A loop phenylalanine anchors the binding site on the target, a bacterial TIGR02450 family Trp-rich protein. The binder is a nanobody of 117 residues that gathers several side chains around this ring.

Target sequence: MSTKVTDYLAEKIVWRKTADPKHPYMAEVEGEKCVIRLNDFPDEHLYTLIVNEVEIADFDDWSAQWSRP

Starting nanobody: QLQLVESGGGLVQAGGSLRLSCTASGSTGAMGWFRQGPGKEREFVAVITWKWGLTYYVDSVKGRFTISRDNAKNTLYLQMNSLKSEDTAVYYCAARGKGRTPETKYWGKGTRVTVSS

Co-folded model of the target and the binder:
Amino acid sequence: MSTKVTDYLAEKIVWRKTADPKHPYMAEVEGEKCVIRLNDFPDEHLYTLIVNEVEIADFDDWSAQWSRP
Amino acid sequence: QLQLVESGGGLVQAGGSLRLSCTASGSTGAMGWFRQGPGKEREFVAVITWKWGLTYYVDSVKGRFTISRDNAKNTLYLQMNSLKSEDTAVYYCAARGKGRTPETKYWGKGTRVTVSS
């Protein structure tokens, strides 16, 4: 099985809401746990993408490839 | 410099409704509302993203307040229904700018909302 470099902003991800107000969205993509953290708007970008406990990207608007719950 | 001007505040009875507006002098990224009640720290109320219009609300206003925006008019709205005395506050518009400039956030001067019982 080859190792794959995933551009999560280009992936079609279906997000679901969580009960945690600090991490309001989660998904599983090919066995990887993806979580969106809510940051301190407006001082920070609104969201951070976390994949397998690693911060991947900060952003304000979701990717066009992503579906919201 | 981007400027934000709030309007629509006033005196309203508990159970009533009020609609706030915030007009930006240019395009913005995410926009939101904060409020500061008497003797309290400023608190987050709601935010809406530019592209997808995703929203998030503080729990105390969920189901009562609706944030929206009209990107053609550079205008943010807050529809406040079922108002309670604890909603009494100065309401501030906030926005992030687009791009990577050092100045990435902006605040309005606020509009006062008083909810009488």

All structures and changes in binding described here are computed, and none has been checked by experiment. Residues are numbered sequentially along each chain, without an antibody numbering scheme.

In the starting complex, the target's phenylalanine, F41, meets binder residues A30, F34, V47, A94 and R96. The neighbouring P42 lies against the binder's F34, R96, K105 and W107. Acidic target residues supply polar contacts: D43 pairs with binder K105, D60 pairs with binder R96, and D61 forms hydrogen bonds with the binder loop from T49 to W52. Each trial makes one or more swaps in the parent sequence, meaning the best design so far, and is judged against it.

## Trial 1: Y56V

The predicted effect of Y56V is an increase in binding. Valine rests against target L38 just as tyrosine does, so a small hydrophobic side chain appears sufficient. Elsewhere, binder A30 and T49 gain contact with target D60, while binder R96 loses its salt bridge there. This mixed exchange offers no single explanation. V56 enters the parent sequence.

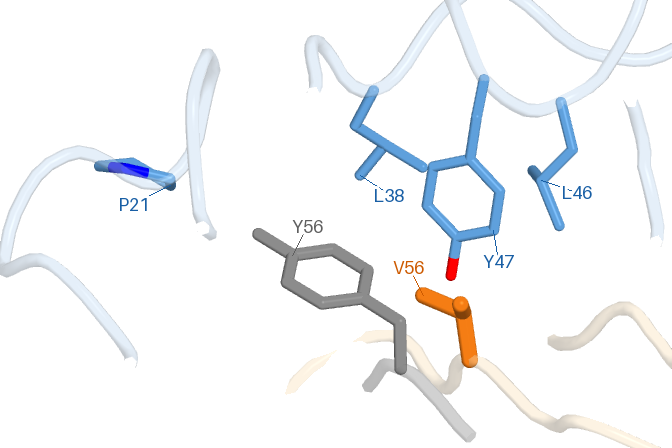
Y56V beside target L38, L46 and Y47, with the old side chain gray, the new one orange and target residues blue. Throughout, dashed lines are the polar contacts of just the one model drawn; the text follows the consensus of the predictions, so the two can differ.

## Trial 2: G32L and R96Q

G32L with R96Q gives a far worse predicted binder. In the parent, G32 grazes target F41, while R96 lies along F41, P42, E44 and H45 and hydrogen bonds to that loop's backbone. The variant cannot be placed reliably. Leucine may crowd the ring, or glutamine may lack arginine's reach. Neither is kept.

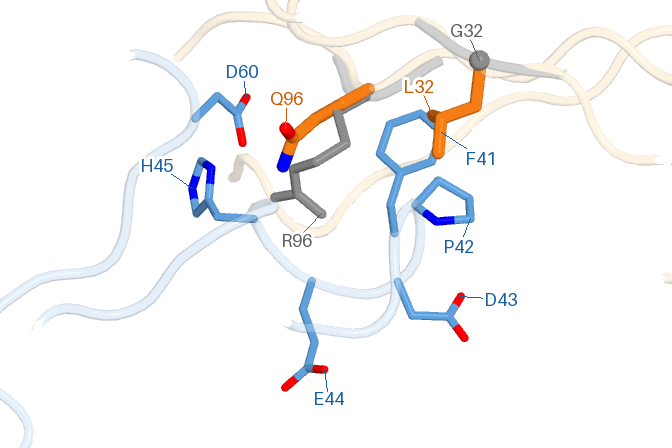
G32L and R96Q, laid onto the parent's pose, near target F41 to H45 and D60.

## Trial 3: L54T

The L54T variant's computed affinity is about the same as the parent's. Leucine sits against target W62 and R68, whereas the shorter, more polar threonine only brushes Y47 and R68. The contacts do not explain why this loss of packing is tolerated. The parent sequence keeps L54.

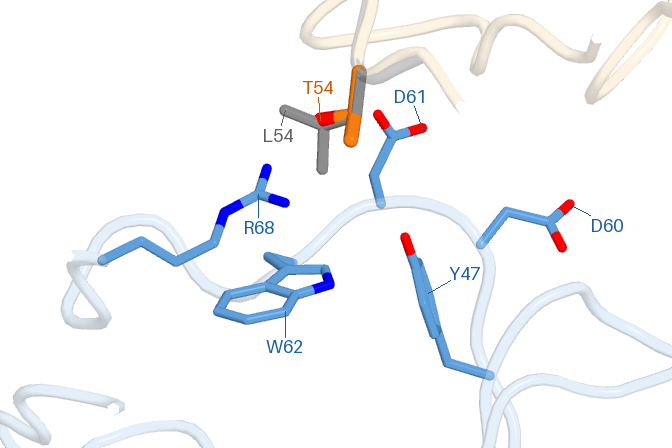
L54T with target Y47, W62 and R68.

## Trial 4: A30M and W50H

Together, A30M and W50H are predicted to render the binder far less potent. The parent's A30 fits against target F41 and D60, and W50 binds target D61 through its backbone. No dependable complex emerges for the variant. Histidine retains the backbone group, so crowding by methionine is plausible, although the swaps are not separated. Both are dropped.

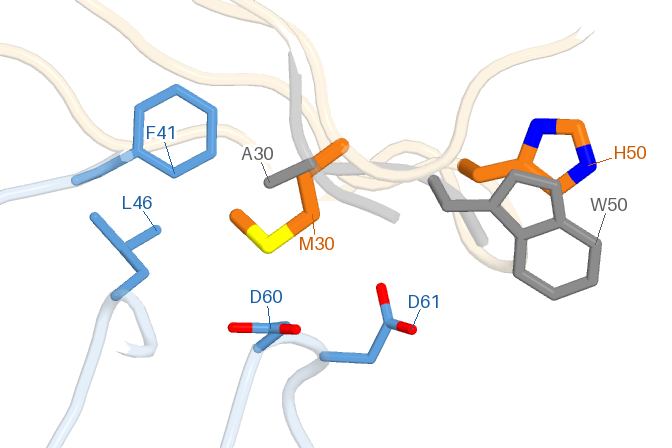
A30M and W50H near target F41, L46, D60 and D61.

## Trial 5: T104F

For T104F, the modelled change is a large decrease in binding. Threonine makes only glancing contact with target P42, and with phenylalanine the binder's placement becomes uncertain. A light contact need not mean spare room: the ring may clash with the target or disturb the binder's own loop. T104 stays.

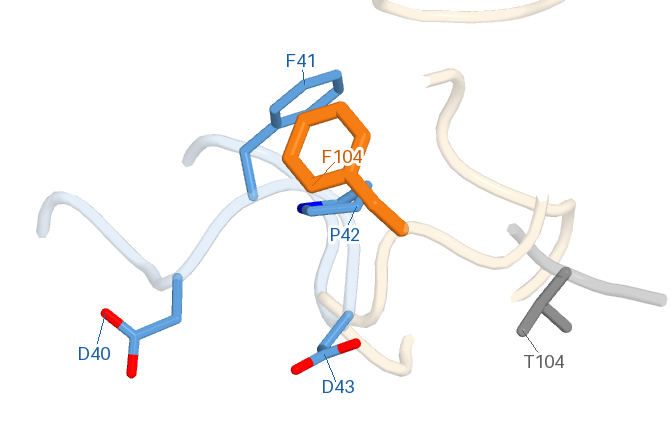
T104F, laid onto the parent's pose, beside target D40 to D43.

## Trial 6: L54V

L54V makes a worse binder in the prediction. Valine keeps the contact with target R68 but no longer reaches W62. Lost reach cannot be the whole explanation, because the similarly sized threonine is tolerated. Its hydroxyl might suit this position better than valine's methyl group, though the contacts do not show it. Leucine remains.

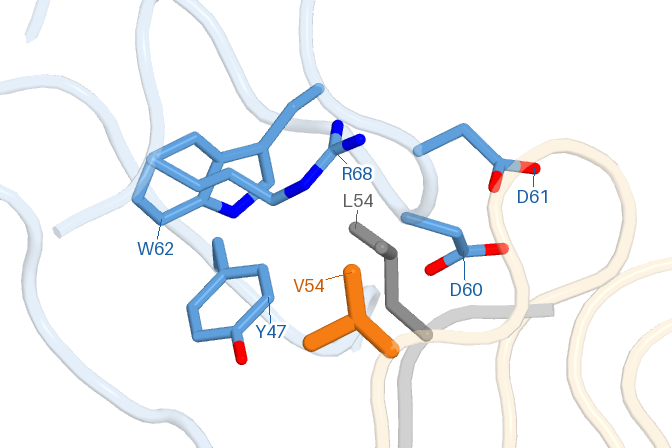
L54V beside target Y47, W62 and R68.

## Trial 7: A30V and R96I

With A30V and R96I, expected affinity falls sharply. Both original residues touch target F41, and the variant has no trustworthy pose. Valine adds branching near the ring, while isoleucine cannot make arginine's side-chain hydrogen bonds to the backbone of target P42 and D43. Either could contribute, and the parent sequence stands.

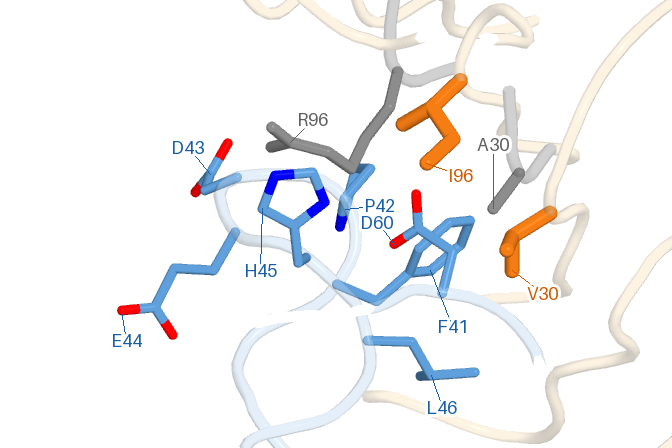
A30V and R96I with target F41 to L46 and D60.

## Trial 8: A30I

A30I renders the binder less potent in the model. Isoleucine keeps alanine's contacts with target F41 and D60 and adds L46, but binder A94 loses contact with target P42. The extra bulk may shift the target loop in its seat, so touching another residue need not improve the fit. Alanine is retained.

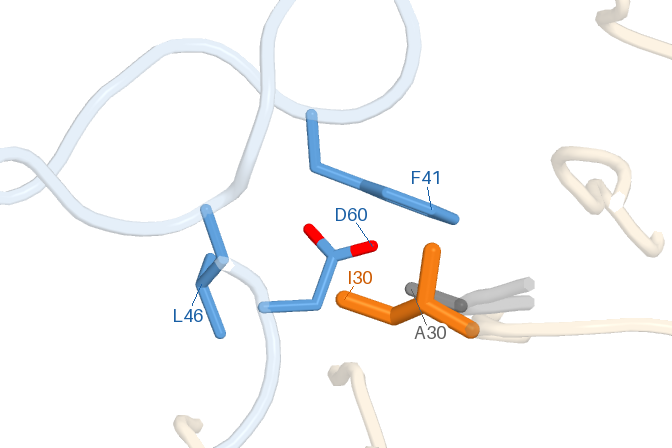
A30I among target F41, L46 and D60.

## Trial 9: W52G

The computed result of W52G is a decrease in binding. Tryptophan lies against target D61 and A64, with hydrogen bonds to D61 and the backbone of W62. Glycine scarcely reaches D61. Removing the indole probably costs both contact surface and loop rigidity, and a new contact between binder L54 and target Y47 does not compensate. W52 stays.

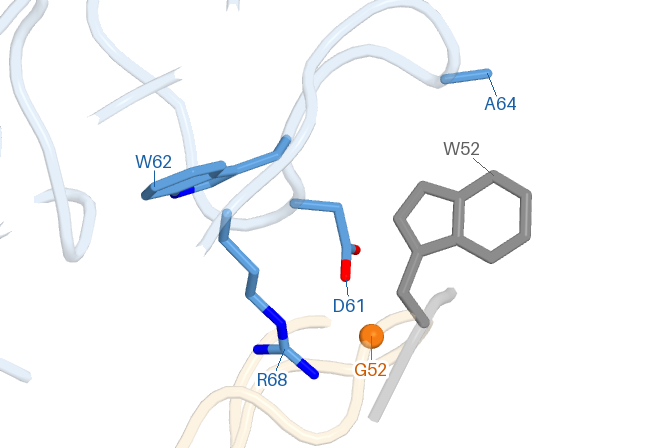
W52G near target D61, W62 and A64.

## Trial 10: A95F and T104Y

Combining A95F and T104Y yields a much poorer predicted binder. Both original residues skim target P42, and A95 also skims F41. The variant has no reliable placement. Tyrosine may share phenylalanine's difficulty at position 104, but the contribution of A95F is unknown. Both swaps are discarded.

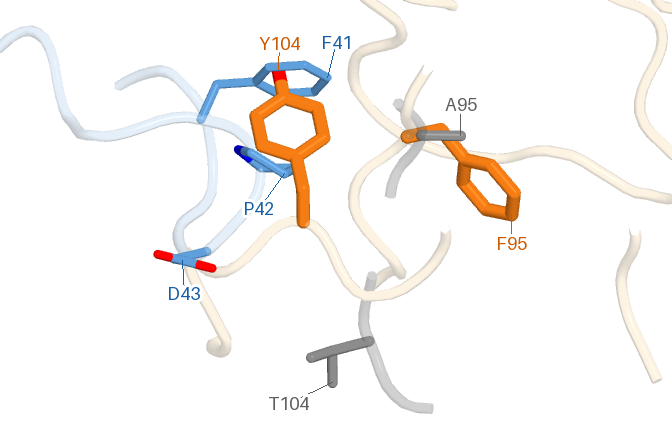
A95F and T104Y, laid onto the parent's pose, near target F41, P42 and D43.

## Trial 11: R96D

The R96D variant's predicted affinity decreases. Aspartate still touches target F41 and forms a hydrogen bond to H45, but it gives up arginine's wider packing and bonds to the loop backbone. It also brings a negative charge close to target D60. Shorter reach and repulsion probably both count, and R96 is kept.

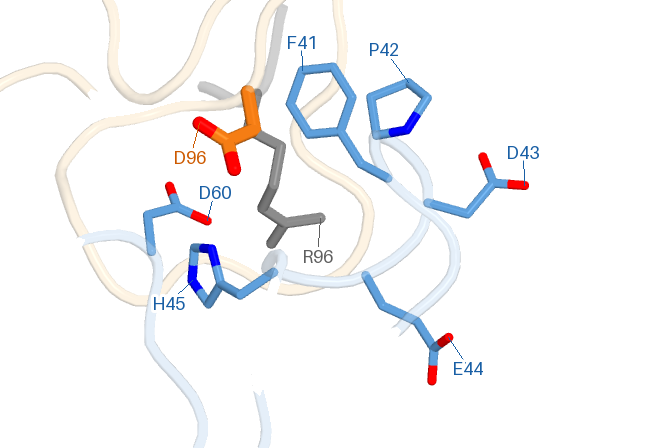
R96D beside target F41, H45 and D60.

## Trial 12: W50R and K51H

W50R and K51H leave the binder's modelled potency roughly unchanged. Before and after, both positions bond to target D61 through the binder's backbone, which probably explains why different side chains are tolerated. Binder R96 regains its salt bridge to target D60, while binder T49 loses packing against D60 and D61. The pair is not adopted.

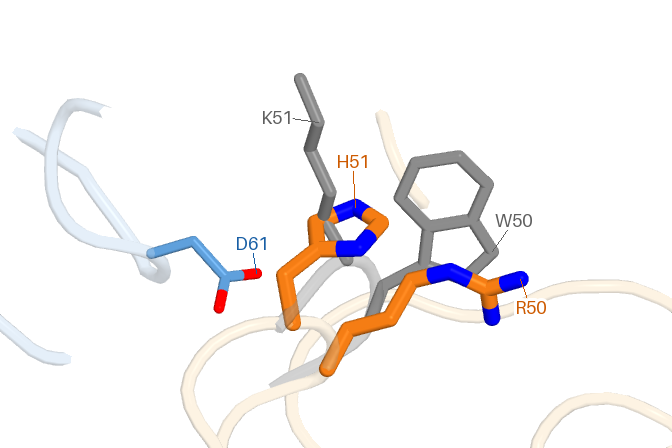
W50R and K51H beside target D61.

## Trial 13: A30P and K51R

For A30P with K51R, the predicted change in binding is an increase. The compact proline keeps target F41 and D60 and also reaches L46. Arginine preserves the backbone bond to target D61 and touches A64. The salt bridge from binder R96 to target D60 returns, although binder T49 loses its hydrogen bond to D61. Neither swap can take the credit alone, and both join the parent sequence.

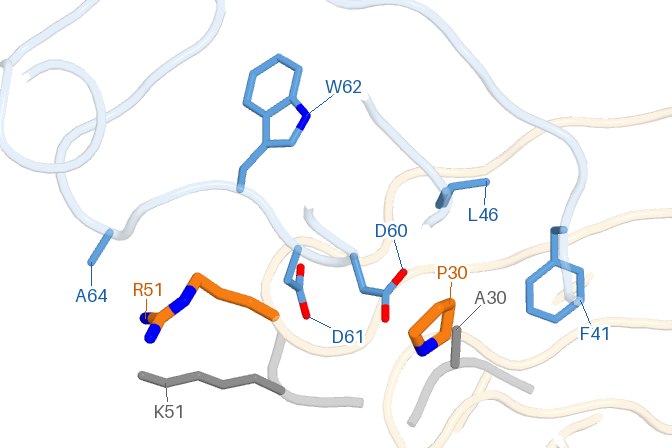
A30P and K51R with target F41, L46, D60, D61 and A64.

## Trial 14: T49G and E103R

T49G plus E103R is expected to be a worse binder. In this parent, T49 rests on target Y47, which glycine hardly touches. The adjacent binder residue W50 also loses its backbone bond to target D61, suggesting a looser loop. Position 103 has no lasting target contact with either side chain, though an indirect effect is possible. Neither swap is kept.

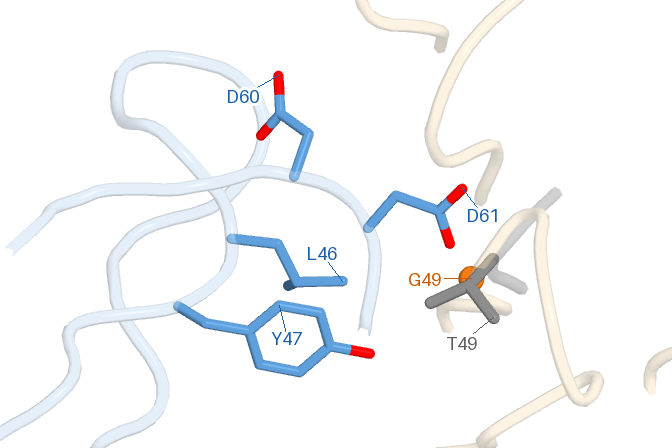
T49G near target L46, Y47, D60 and D61.

## Trial 15: T28I and P30A

Computed affinity increases with T28I and P30A. Position 28 makes no steady target contact before or after. The restored alanine keeps target F41 but gives up L46 and D60, while binder T49 and W52 regain hydrogen bonds to target D61. A better hold on D61 may explain the gain, but its source is not isolated. Both swaps are carried forward, alongside R51 and V56.

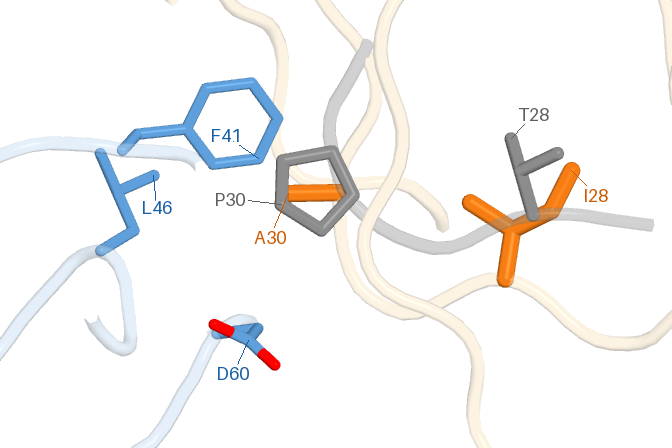
T28I and P30A with target F41, L46 and D60.

## Trial 16: T49N and R96S

T49N and R96S render the binder much less potent in the prediction. Asparagine trades threonine's hydrogen bond to target D61 for one to the backbone of D60. Serine touches target F41 and hydrogen bonds to D60, but lacks arginine's salt bridge and its contacts with P42, E44 and H45. The new bonds seem poor compensation, and the parent sequence is unchanged.

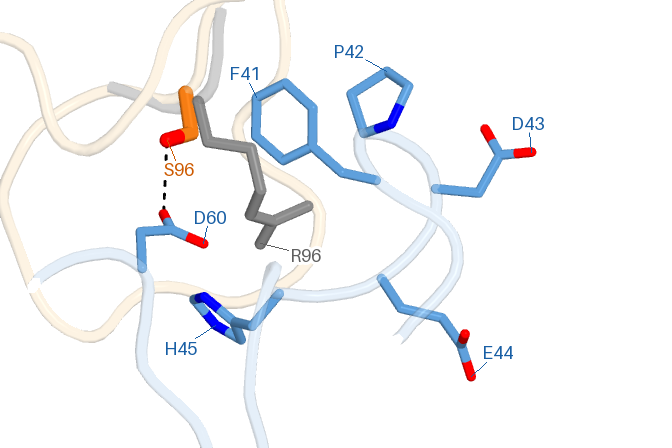
R96S near target F41 to H45 and D60.

## Trial 17: K98I

The modelled effect of K98I is an increase in binding. Neither lysine nor isoleucine holds a steady contact with the target, but binder K105 gains packing against target D43. The swap may act through the shape of the binder's loop, although the contacts leave the cause open. I98 enters the parent sequence.

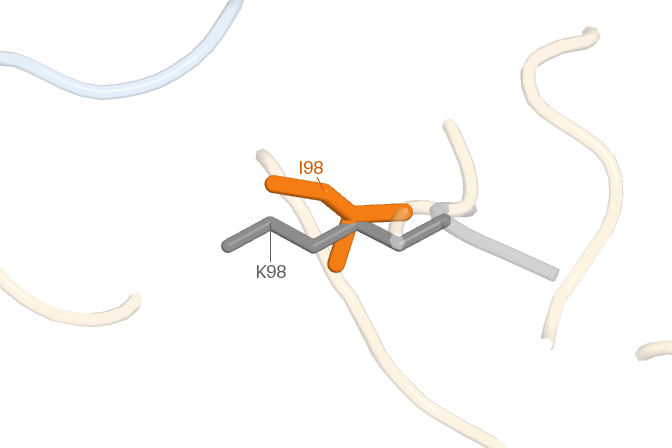
K98I, with no target residue close enough to be drawn.

## Trial 18: G32M and K105R

G32M with K105R produces a far worse predicted binder, with no credible pose. In the parent, G32 lies at the edge of target F41, and K105 touches P42 and forms a salt bridge with D43. Arginine preserves the charge, so crowding by methionine is the likelier cause, but neither swap is tested alone. Both are dropped.

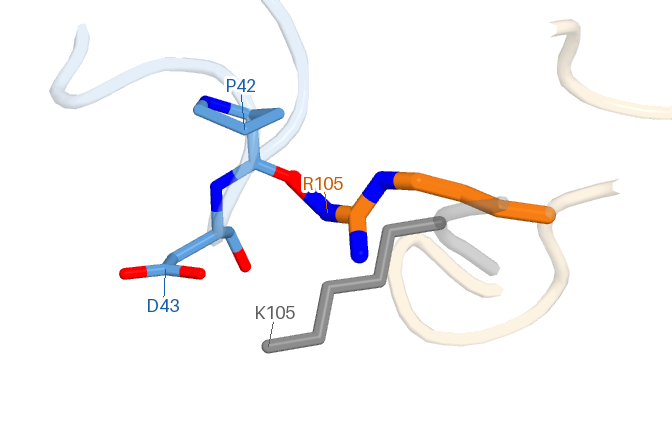
K105R beside target P42 and D43.

## What the predictions favor

The best design is the one from trial 17. It carries T28I, K51R, Y56V and K98I, has a confidently modelled interface, and is predicted to bind far better than the start.

Final nanobody: QLQLVESGGGLVQAGGSLRLSCTASGSIGAMGWFRQGPGKEREFVAVITWRWGLTVYVDSVKGRFTISRDNAKNTLYLQMNSLKSEDTAVYYCAARGIGRTPETKYWGKGTRVTVSS

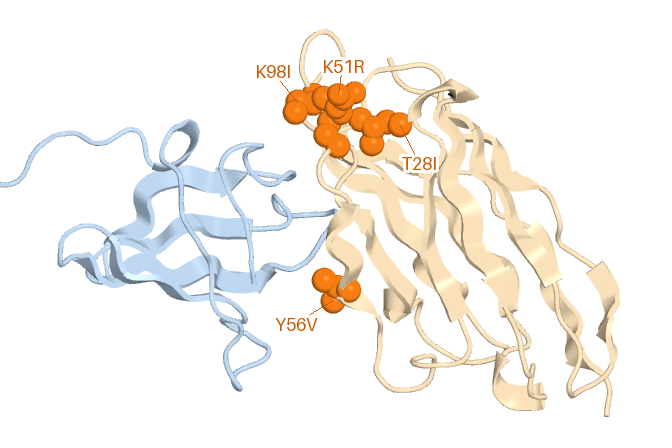
The final complex, with the target pale blue, the binder pale orange and side chains that differ from the start as orange spheres.

The predictions favor a close hydrophobic fit around target F41 and P42, supplied by binder A30, F34, V47, A94 and W107. Position 30 suits a compact residue such as alanine or proline. Bulk nearby is best avoided: isoleucine at 30 and phenylalanine at 104 each lower predicted binding, and larger residues at 32 and 95 are suspect, though tested only in pairs.

The acidic target surface appears to favor long, positive side chains. Binder R96 spans the F41 loop and pairs with D60, while binder K105 pairs with D43. Every variant that replaces R96 fares worse, including the single swap to aspartate.

Target D61 is held by binder T49 and the backbone of positions 50 to 52. Side chains at 50 and 51 can vary, but the models favor keeping T49 and W52 and avoiding glycine at either. Further along the binder, leucine or threonine serves at 54, where valine does less well, and valine is preferred to tyrosine at 56. Outside the contact surface, the predictions favor isoleucine at 98, and possibly at 28.